Mutating a minibinder against a MarR family regulator

The target is a DNA-binding MarR family transcriptional regulator from Sphingomonadales.

Target sequence: MTDLDQLSTEFGSLFLRMHRLLDRRMSASGASFARTKLLMYVHRHGPARAADIAELFSLAPRTVTEALDGMERDGLVVREPDARDRRVKRISITPAGKRAIETTEPIRARLVELIFGTLDVQERAQLSGIVEKLAVAVAREEGDAGLACSAPEQG

Starting minibinder sequence: MSEAERAFDRAAESDDPQVVLLAAMAAMYYWAALQFAAAGDDEEHDRLMRRGDRTFNRLLRRLEELLQ

In silico complex, binder last:
Amino acid sequence: MTDLDQLSTEFGSLFLRMHRLLDRRMSASGASFARTKLLMYVHRHGPARAADIAELFSLAPRTVTEALDGMERDGLVVREPDARDRRVKRISITPAGKRAIETTEPIRARLVELIFGTLDVQERAQLSGIVEKLAVAVAREEGDAGLACSAPEQG
Amino acid sequence: MSEAERAFDRAAESDDPQVVLLAAMAAMYYWAALQFAAAGDDEEHDRLMRRGDRTFNRLLRRLEELLQ
Repeated sequence: MTDLDQLSTEFGSLFLRMHRLLDRRMSASGASFARTKLLMYVHRHGPARAADIAELFSLAPRTVTEALDGMERDGLVVREPDARDRRVKRISITPAGKRAIETTEPIRARLVELIFGTLDVQERAQLSGIVEKLAVAVAREEGDAGLACSAPEQG
Repeated sequence: MSEAERAFDRAAESDDPQVVLLAAMAAMYYWAALQFAAAGDDEEHDRLMRRGDRTFNRLLRRLEELLQ
């Protein structure tokens, strides 16, 4: 593997390892990244239908249903009939669900401190400059290839 | 442990370049999404989560292909 190939792999693998570490720390507190993701959506957009959650995040409906069943069993969400159409169930977060969300941010913030805090001020500036240089190179190649990269609004 | 949680662990042990890249991309989107949630930017959080989920679904499909 060339030095450039190795650098590219190291950049990519760093975030995979950070995500695995985050999820392990959350699991030690009785949470999980997958559950927290759905809870954050329900908290911000609820009361919500399970079908709307699945469509918004391009998730398989069974995956969403299984996660919501577990979260309801654990008291993190509730399902209630819609006031206007009893065949429709809407999902809302509970106080326990909101508390479960709140445990995520301290864990994330601590990991950012532990990992990036190993860098001193000069090293952080150097890293930021290196990332910007790479970002400029990517932007140039996107322009040369005529790529209309997915705009955030295209979803 | 869910099948989704095992996917990132399987990716960390994989020699397949596409598995490694897809997992890294999904993880990067998820990290960014959490940072925007902490900053109170719910719109950007949701956008990045959707990108992460699309990439994660590609990872799951690639992992399934390798089993066949």

Every structure and binding outcome here comes from computation, with no experiment behind it.

Mutant 1. With the starting design as the reference, what do M25L and A37M do? Both lie in the binder's second helix, where Met25 has no lasting contact with the target and Ala37 only grazes target Met40.

Result: Computed binding goes up, and this mutant becomes the reference. Binder Met37 rests against target Met40, while Leu25 stays out of contact. The longer nonpolar side chain at 37 may fill space that alanine leaves open, but its effect cannot be separated from that of M25L.

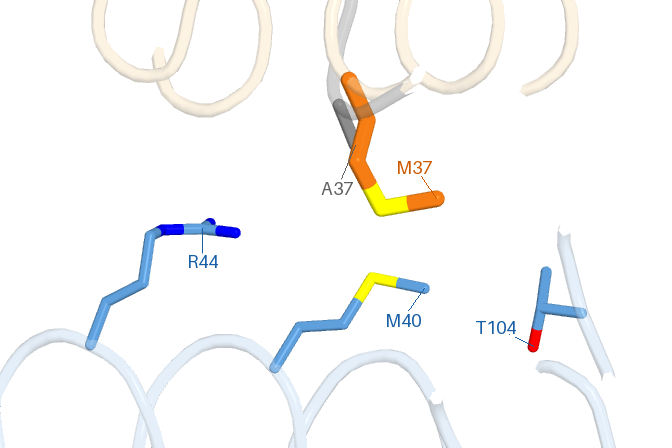
A37M beside target Met40, Arg44 and Thr104, with the old side chain in gray, the new one in orange and target residues in blue. Here and below, any dashes link polar atoms that lie close in one sampled model; the text follows the consensus of the predictions, so the two can differ.

Mutant 2. How does the binder respond to A11V, D46F and R51E? Ala11 in its first helix brushes target Leu16. In its third helix, Asp46 forms a salt bridge with target Arg44, and Arg51 has no regular partner on the target.

Result: The mutant is far inferior by the score, and the reference is kept. No reliable complex is predicted, so there are no new contacts to examine. Phenylalanine cannot pair with the charge on Arg44, which makes D46F a plausible cause, although the other mutations may contribute.

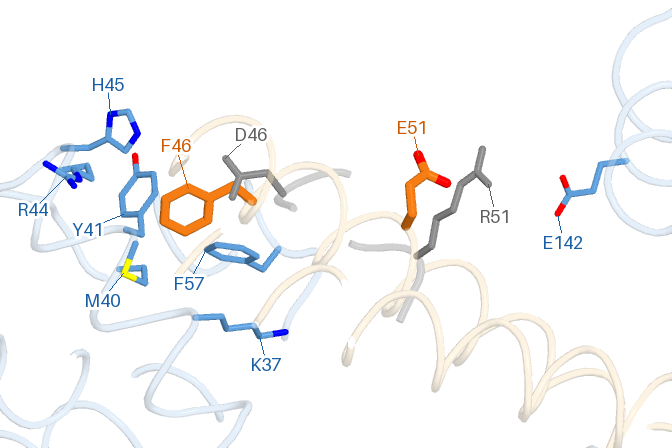
D46F and R51E, with target residues including Lys37, Tyr41, Arg44 and His45.

Mutant 3. Binder Ala24, in the second helix, sits against target Gly12, and binder Met49, in the third, lies on target Phe33 and Lys37. What follows from A24R with M49L?

Result: Computed binding goes down, so neither mutation is kept. Arg24 reaches target Ser13 and Leu16 as well as Gly12, while Leu49 keeps Lys37 but loses Phe33. Binder Ala27 picks up target Leu16, and binder Trp31 trades target Val112 for Arg108. The lost nonpolar contacts may outweigh the added ones, or the bulky arginine may nudge the helix out of place.

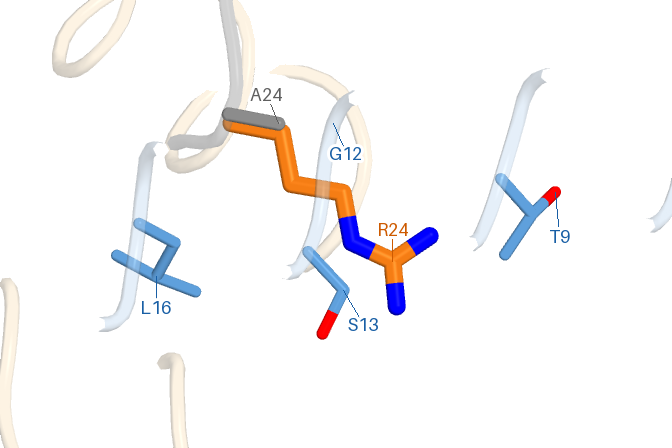
A24R with target Thr9, Gly12, Ser13 and Leu16.

Mutant 4. What is the effect of D9E with W31Y? Binder Asp9, in the first helix, makes a salt bridge to target Arg20. Binder Trp31, in the second, nestles against target Met18 and Val112.

Result: Computed binding drops steeply, and the reference stands. The binder cannot be placed on the target with confidence, even though one mutation preserves a charge and the other an aromatic ring. Tyrosine may be too small and polar for the space that tryptophan fills, and the extra length of glutamate could also disturb the salt bridge.

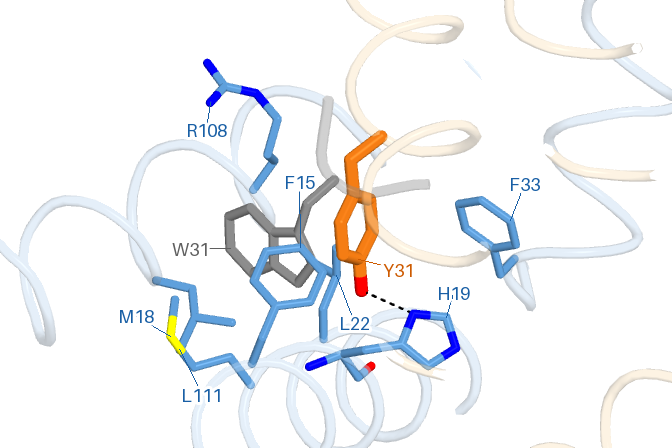
W31Y among target residues including Phe15, Met18, His19 and Leu22.

Mutant 5. Leu34 in the binder's second helix touches target Phe33 and Arg108, whereas Arg54 in its third has no consistent target contact. How do L34Q and R54V fare together?

Result: By the score, the pair is far inferior and is dropped. The prediction yields no trustworthy complex. A likely reason is that glutamine puts a polar amide where leucine offers a nonpolar surface to Phe33. Valine also suits helices poorly, so R54V could matter without touching the target.

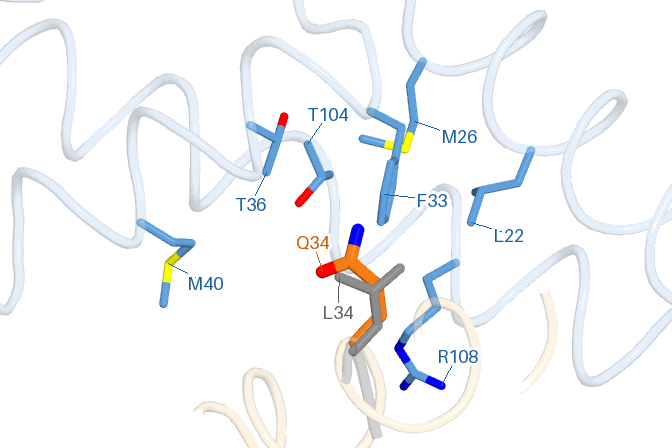
L34Q with target residues including Leu22, Phe33, Met40 and Arg108.

Mutant 6. What happens when W31Y is paired with N57D? Binder Trp31 contacts target Met18 and Val112, and Asn57, in the binder's third helix, hydrogen-bonds to the backbone of target Ser58.

Result: Computed binding falls a long way, with no dependable bound arrangement, and the reference is unchanged. A second large loss involving W31Y strengthens the suspicion that tryptophan is needed. It does not settle the matter, because aspartate adds a charge at 57 and lacks the hydrogen-bond donor of asparagine.

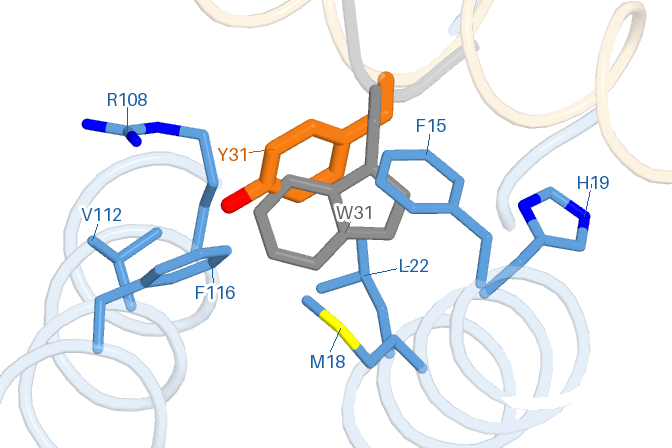
W31Y with target residues including Met18, Arg108, Val112 and Phe116.

Mutant 7. Which way does computed binding move with A24F and R54K? Binder Ala24 meets target Gly12, and binder Arg54 has no steady partner across the interface.

Result: It goes sharply down, and both mutations are discarded. No convincing complex emerges. Since R54K keeps the charge at a noncontacting position, A24F is the likelier cause. Alanine facing glycine lets two helices approach closely, and crowding there would fit the outcomes with both phenylalanine and arginine.

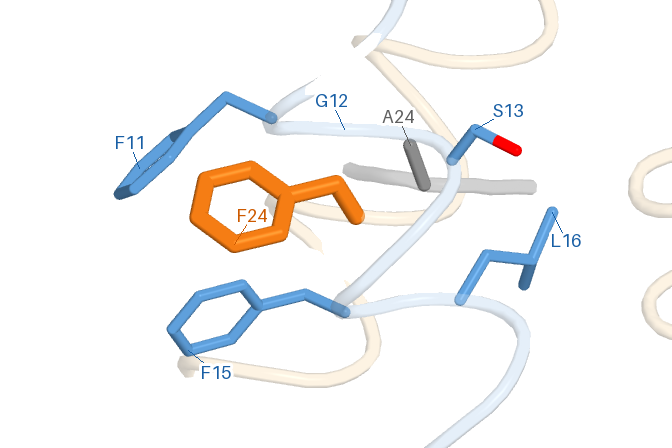
A24F with target Phe11, Gly12, Ser13, Phe15 and Leu16.

Mutant 8. In the binder's third helix, Asp46 pairs with target Arg44, while Asp53 forms a salt bridge with target Lys37 and leans on Phe57. What do D46N and D53E do?

Result: This mutant is far inferior by the score and is set aside, its position on the target unresolved. Asparagine keeps roughly the shape of aspartate but loses the charge, whereas glutamate keeps the charge but changes the reach. Either could weaken a salt bridge to this basic part of the target.

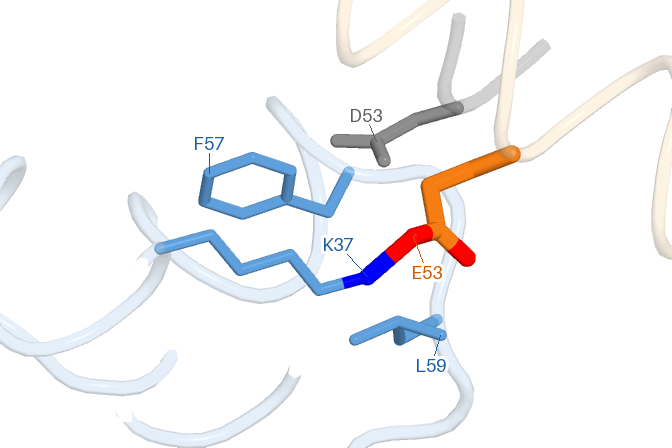
D53E with target Lys37, Phe57 and Leu59.

Mutant 9. How does A27S with M37A compare with the reference? In the binder's second helix, Ala27 lies against target His19 and Met37 against target Met40.

Result: Computed binding goes down, and the reference remains mutant 1. Ser27 still touches His19 and Ala37 still touches Met40, so the contacts do not explain the loss. A hydroxyl in a snug site or a smaller nonpolar surface at 37 might be responsible.

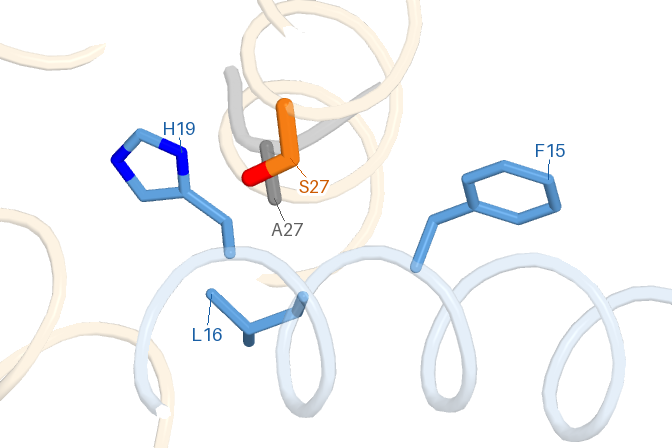
A27S with target Phe15, Leu16 and His19.

Mutant 10. What comes of combining L34Q and D53F? Binder Leu34 rests on target Phe33 and Arg108, and binder Asp53 pairs with target Lys37 while touching Phe57.

Result: A large fall in computed binding rules the pair out, and the complex is too uncertain to inspect. The mutations make a nonpolar contact polar and a charged contact nonpolar, so both plausibly mismatch the target. Neither is tested alone.

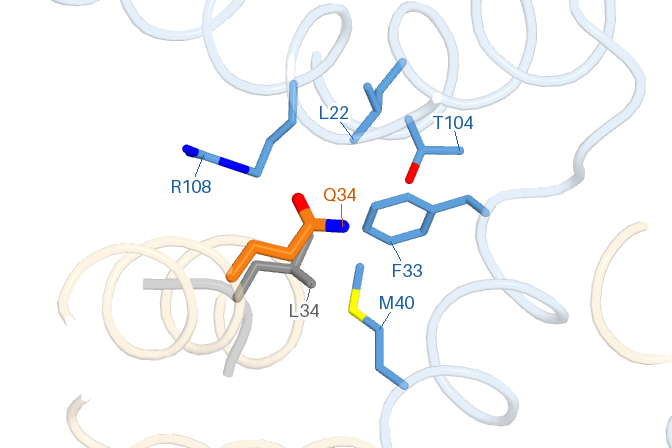
L34Q with target Leu22, Phe33, Met40, Thr104 and Arg108.

Mutant 11. Ala38 in the binder's second helix lightly touches target Glu105 and Arg108, and binder Asp46 has its salt bridge to target Arg44. What is the outcome of A38Q with D46S?

Result: The score rates it far inferior, and the reference holds. No credible placement is found. Phenylalanine, asparagine and serine at 46 all remove the negative charge and all accompany large losses, which suggests that the charge matters. Each comes with other mutations, however, and here Gln38 might crowd the interface.

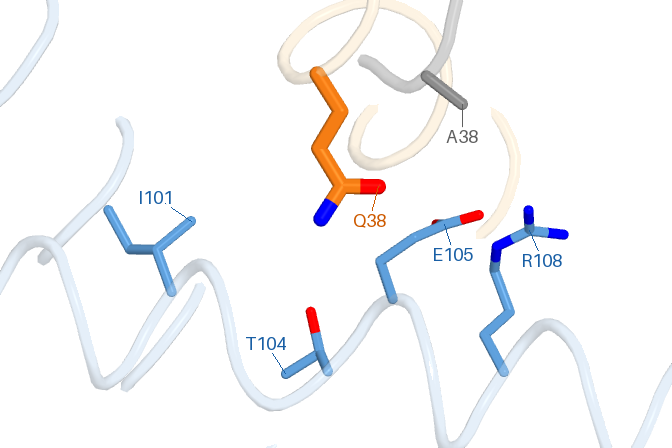
A38Q with target Ile101, Thr104, Glu105 and Arg108.

Mutant 12. What do A4Q and L21E do? Neither Ala4, in the binder's first helix, nor Leu21, in its second, makes a persistent contact with the target.

Result: The mutant is superior by the score and becomes the reference. Gln4 touches target Ala34 and hydrogen-bonds to Lys37, while Glu21 has no regular target contact. Binder Leu34 gains target Met40, and binder Asp42 gains a salt bridge to target Arg44. The longer polar side chain at 4 may extend the interface, though L21E could share the credit. Binder Glu5 now lies near target Asp23, bringing two negative charges together.

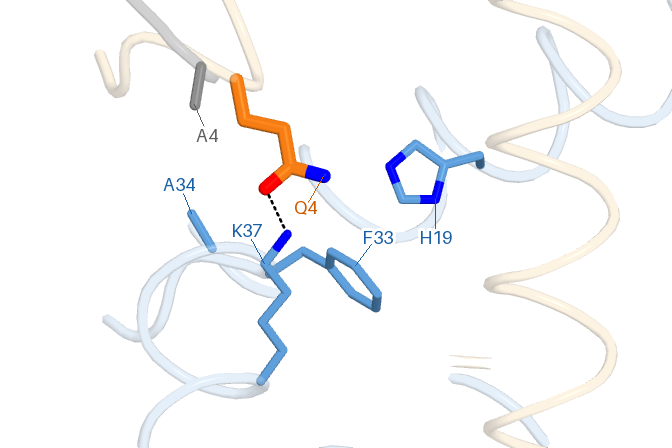
A4Q with target His19, Phe33, Ala34 and Lys37.

Mutant 13. Binder Met37 touches target Met40, and Arg61 in the binder's third helix has no stable target contact. How do M37A and R61E affect computed binding?

Result: It stays about level, and the reference is retained. Neither Ala37 nor Glu61 holds a target contact. Binder Glu5 gains a hydrogen bond to target Ser27, while binder Gln4 and Tyr30 lose theirs to target Lys37. Met37 appears dispensable here, unless a benefit from Glu61 masks its loss.

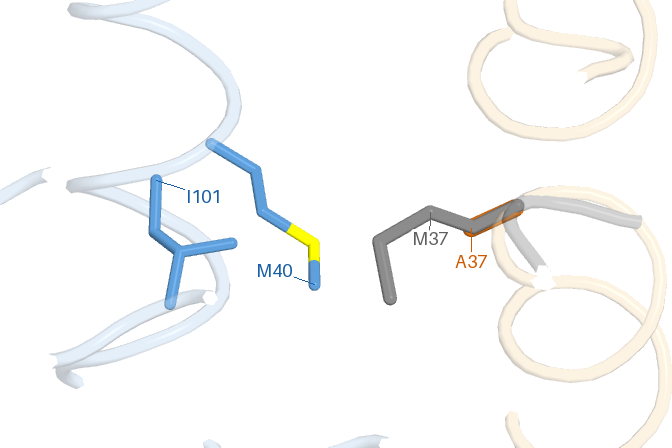
M37A with target Met40 and Ile101.

Mutant 14. What happens with E5Q, M37A and H45S together? Glu5 in the binder's first helix sits near the like-charged target Asp23. Binder Met37 touches target Met40, and binder His45, in the third helix, skims target Met40 and Arg44.

Result: Computed binding rises, and all three mutations pass into the new reference. Gln5 lies against Asp23 and hydrogen-bonds to both it and target Ser27. Ser45 hydrogen-bonds to Arg44, and Ala37 only grazes Met40 and Arg44. Binder Phe8 gains target Arg20, while binder Gln4 and Tyr30 again lose their bonds to Lys37. Replacing charge repulsion with hydrogen bonds is an attractive explanation, but the serine may help too.

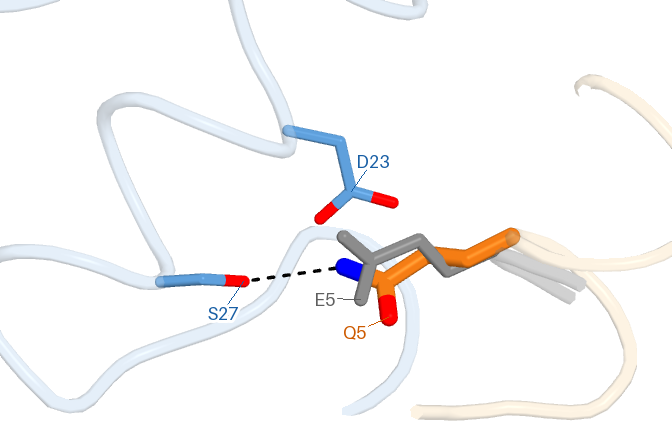
E5Q with target Asp23 and Ser27.

Mutant 15. How does the binder fare with Q4P, A7L and W31Y? In its first helix, Gln4 now only brushes target His19, Phe33, Ala34 and Lys37, and Ala7 has no lasting target contact. Binder Trp31 is surrounded by target Phe15, Met18, His19, Arg108 and Val112.

Result: Computed binding plunges, no reliable complex is predicted, and mutant 14 stays the reference. Every mutant carrying W31Y shows a large loss, consistent with a pocket that needs the larger ring. Proline, which lacks a backbone amide hydrogen, could also unsettle the first helix.

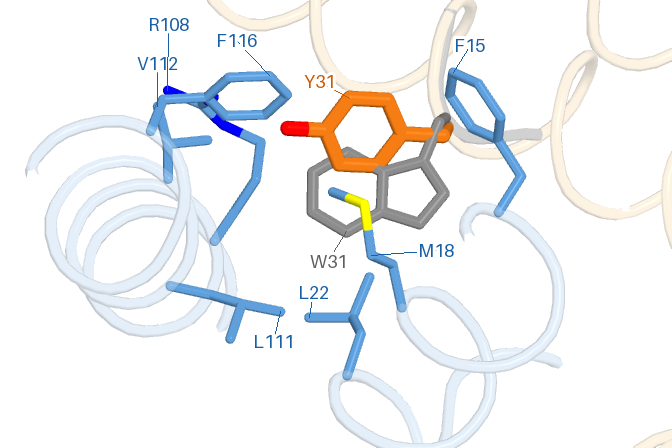
W31Y with target residues including Phe15, Met18, Leu22 and Val112.

Mutant 16. What is the effect of S2T with R61E? Binder Ser2, in the loop before the first helix, and binder Arg61 both lack a consistent target contact.

Result: This mutant is superior by the score, and both mutations are kept. Thr2 just reaches target Ser32, and Glu61 still has no steady partner, so the contacts explain little. A change in overall charge or helix stability is possible, but neither mutation is isolated.

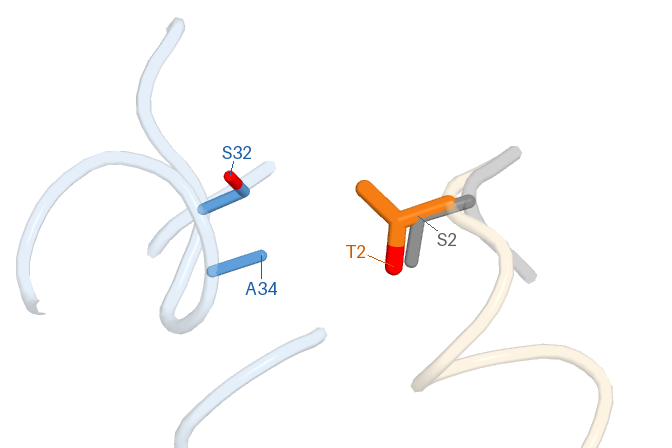
S2T with target Ser32 and Ala34.

Mutant 16 is the best design overall, far superior to the start by the score and with a confidently predicted interface. It carries S2T, A4Q, E5Q, L21E, M25L, H45S and R61E, with position 37 back to alanine.

Final sequence: MTEQQRAFDRAAESDDPQVVELAALAAMYYWAALQFAAAGDDEESDRLMRRGDRTFNRLLERLEELLQ

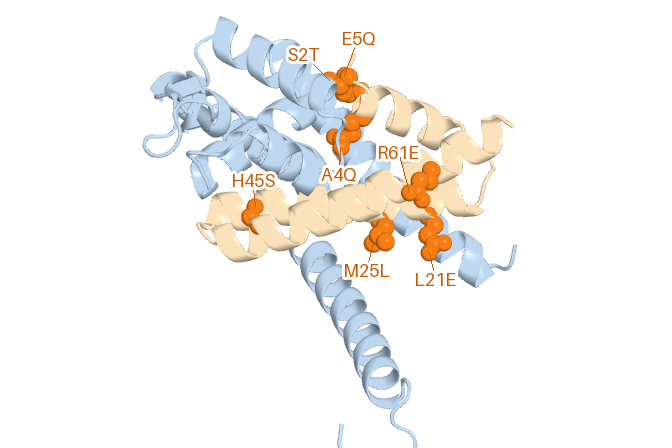
The final complex, with the target in pale blue, the binder in pale orange and side chains that differ from the start as orange spheres.

The predictions favor a binder with a largely nonpolar center on its second helix. Binder Trp31 lies among target Phe15, Met18, Leu22 and Val112, flanked by Met28 on target Phe15, Tyr30 on target His19 and Phe33, and Leu34 on target Phe33 and Met40. Alanine appears to suit binder positions 24 and 27, opposite target Gly12 and His19. From the other helices, binder Phe8 covers target Leu16, His19 and Arg20, and binder Met49 covers target Phe33 and Lys37.

Around that center, the predictions favor aspartates facing the target's basic residues: binder position 9 opposite Arg20, 42 and 46 opposite Arg44, and 53 opposite Lys37. Neutral hydrogen-bonding side chains fit at binder position 5, facing target Asp23 and Ser27, and at 45, facing target Arg44. The changes to avoid, all inferred from combined mutations, are tyrosine at 31, bulk at 24, a polar residue at 34, and replacement of Asp46 or Asp53. Every gain in computed binding leaves the central residues and these aspartates intact and changes positions at the rim of the interface or beyond it.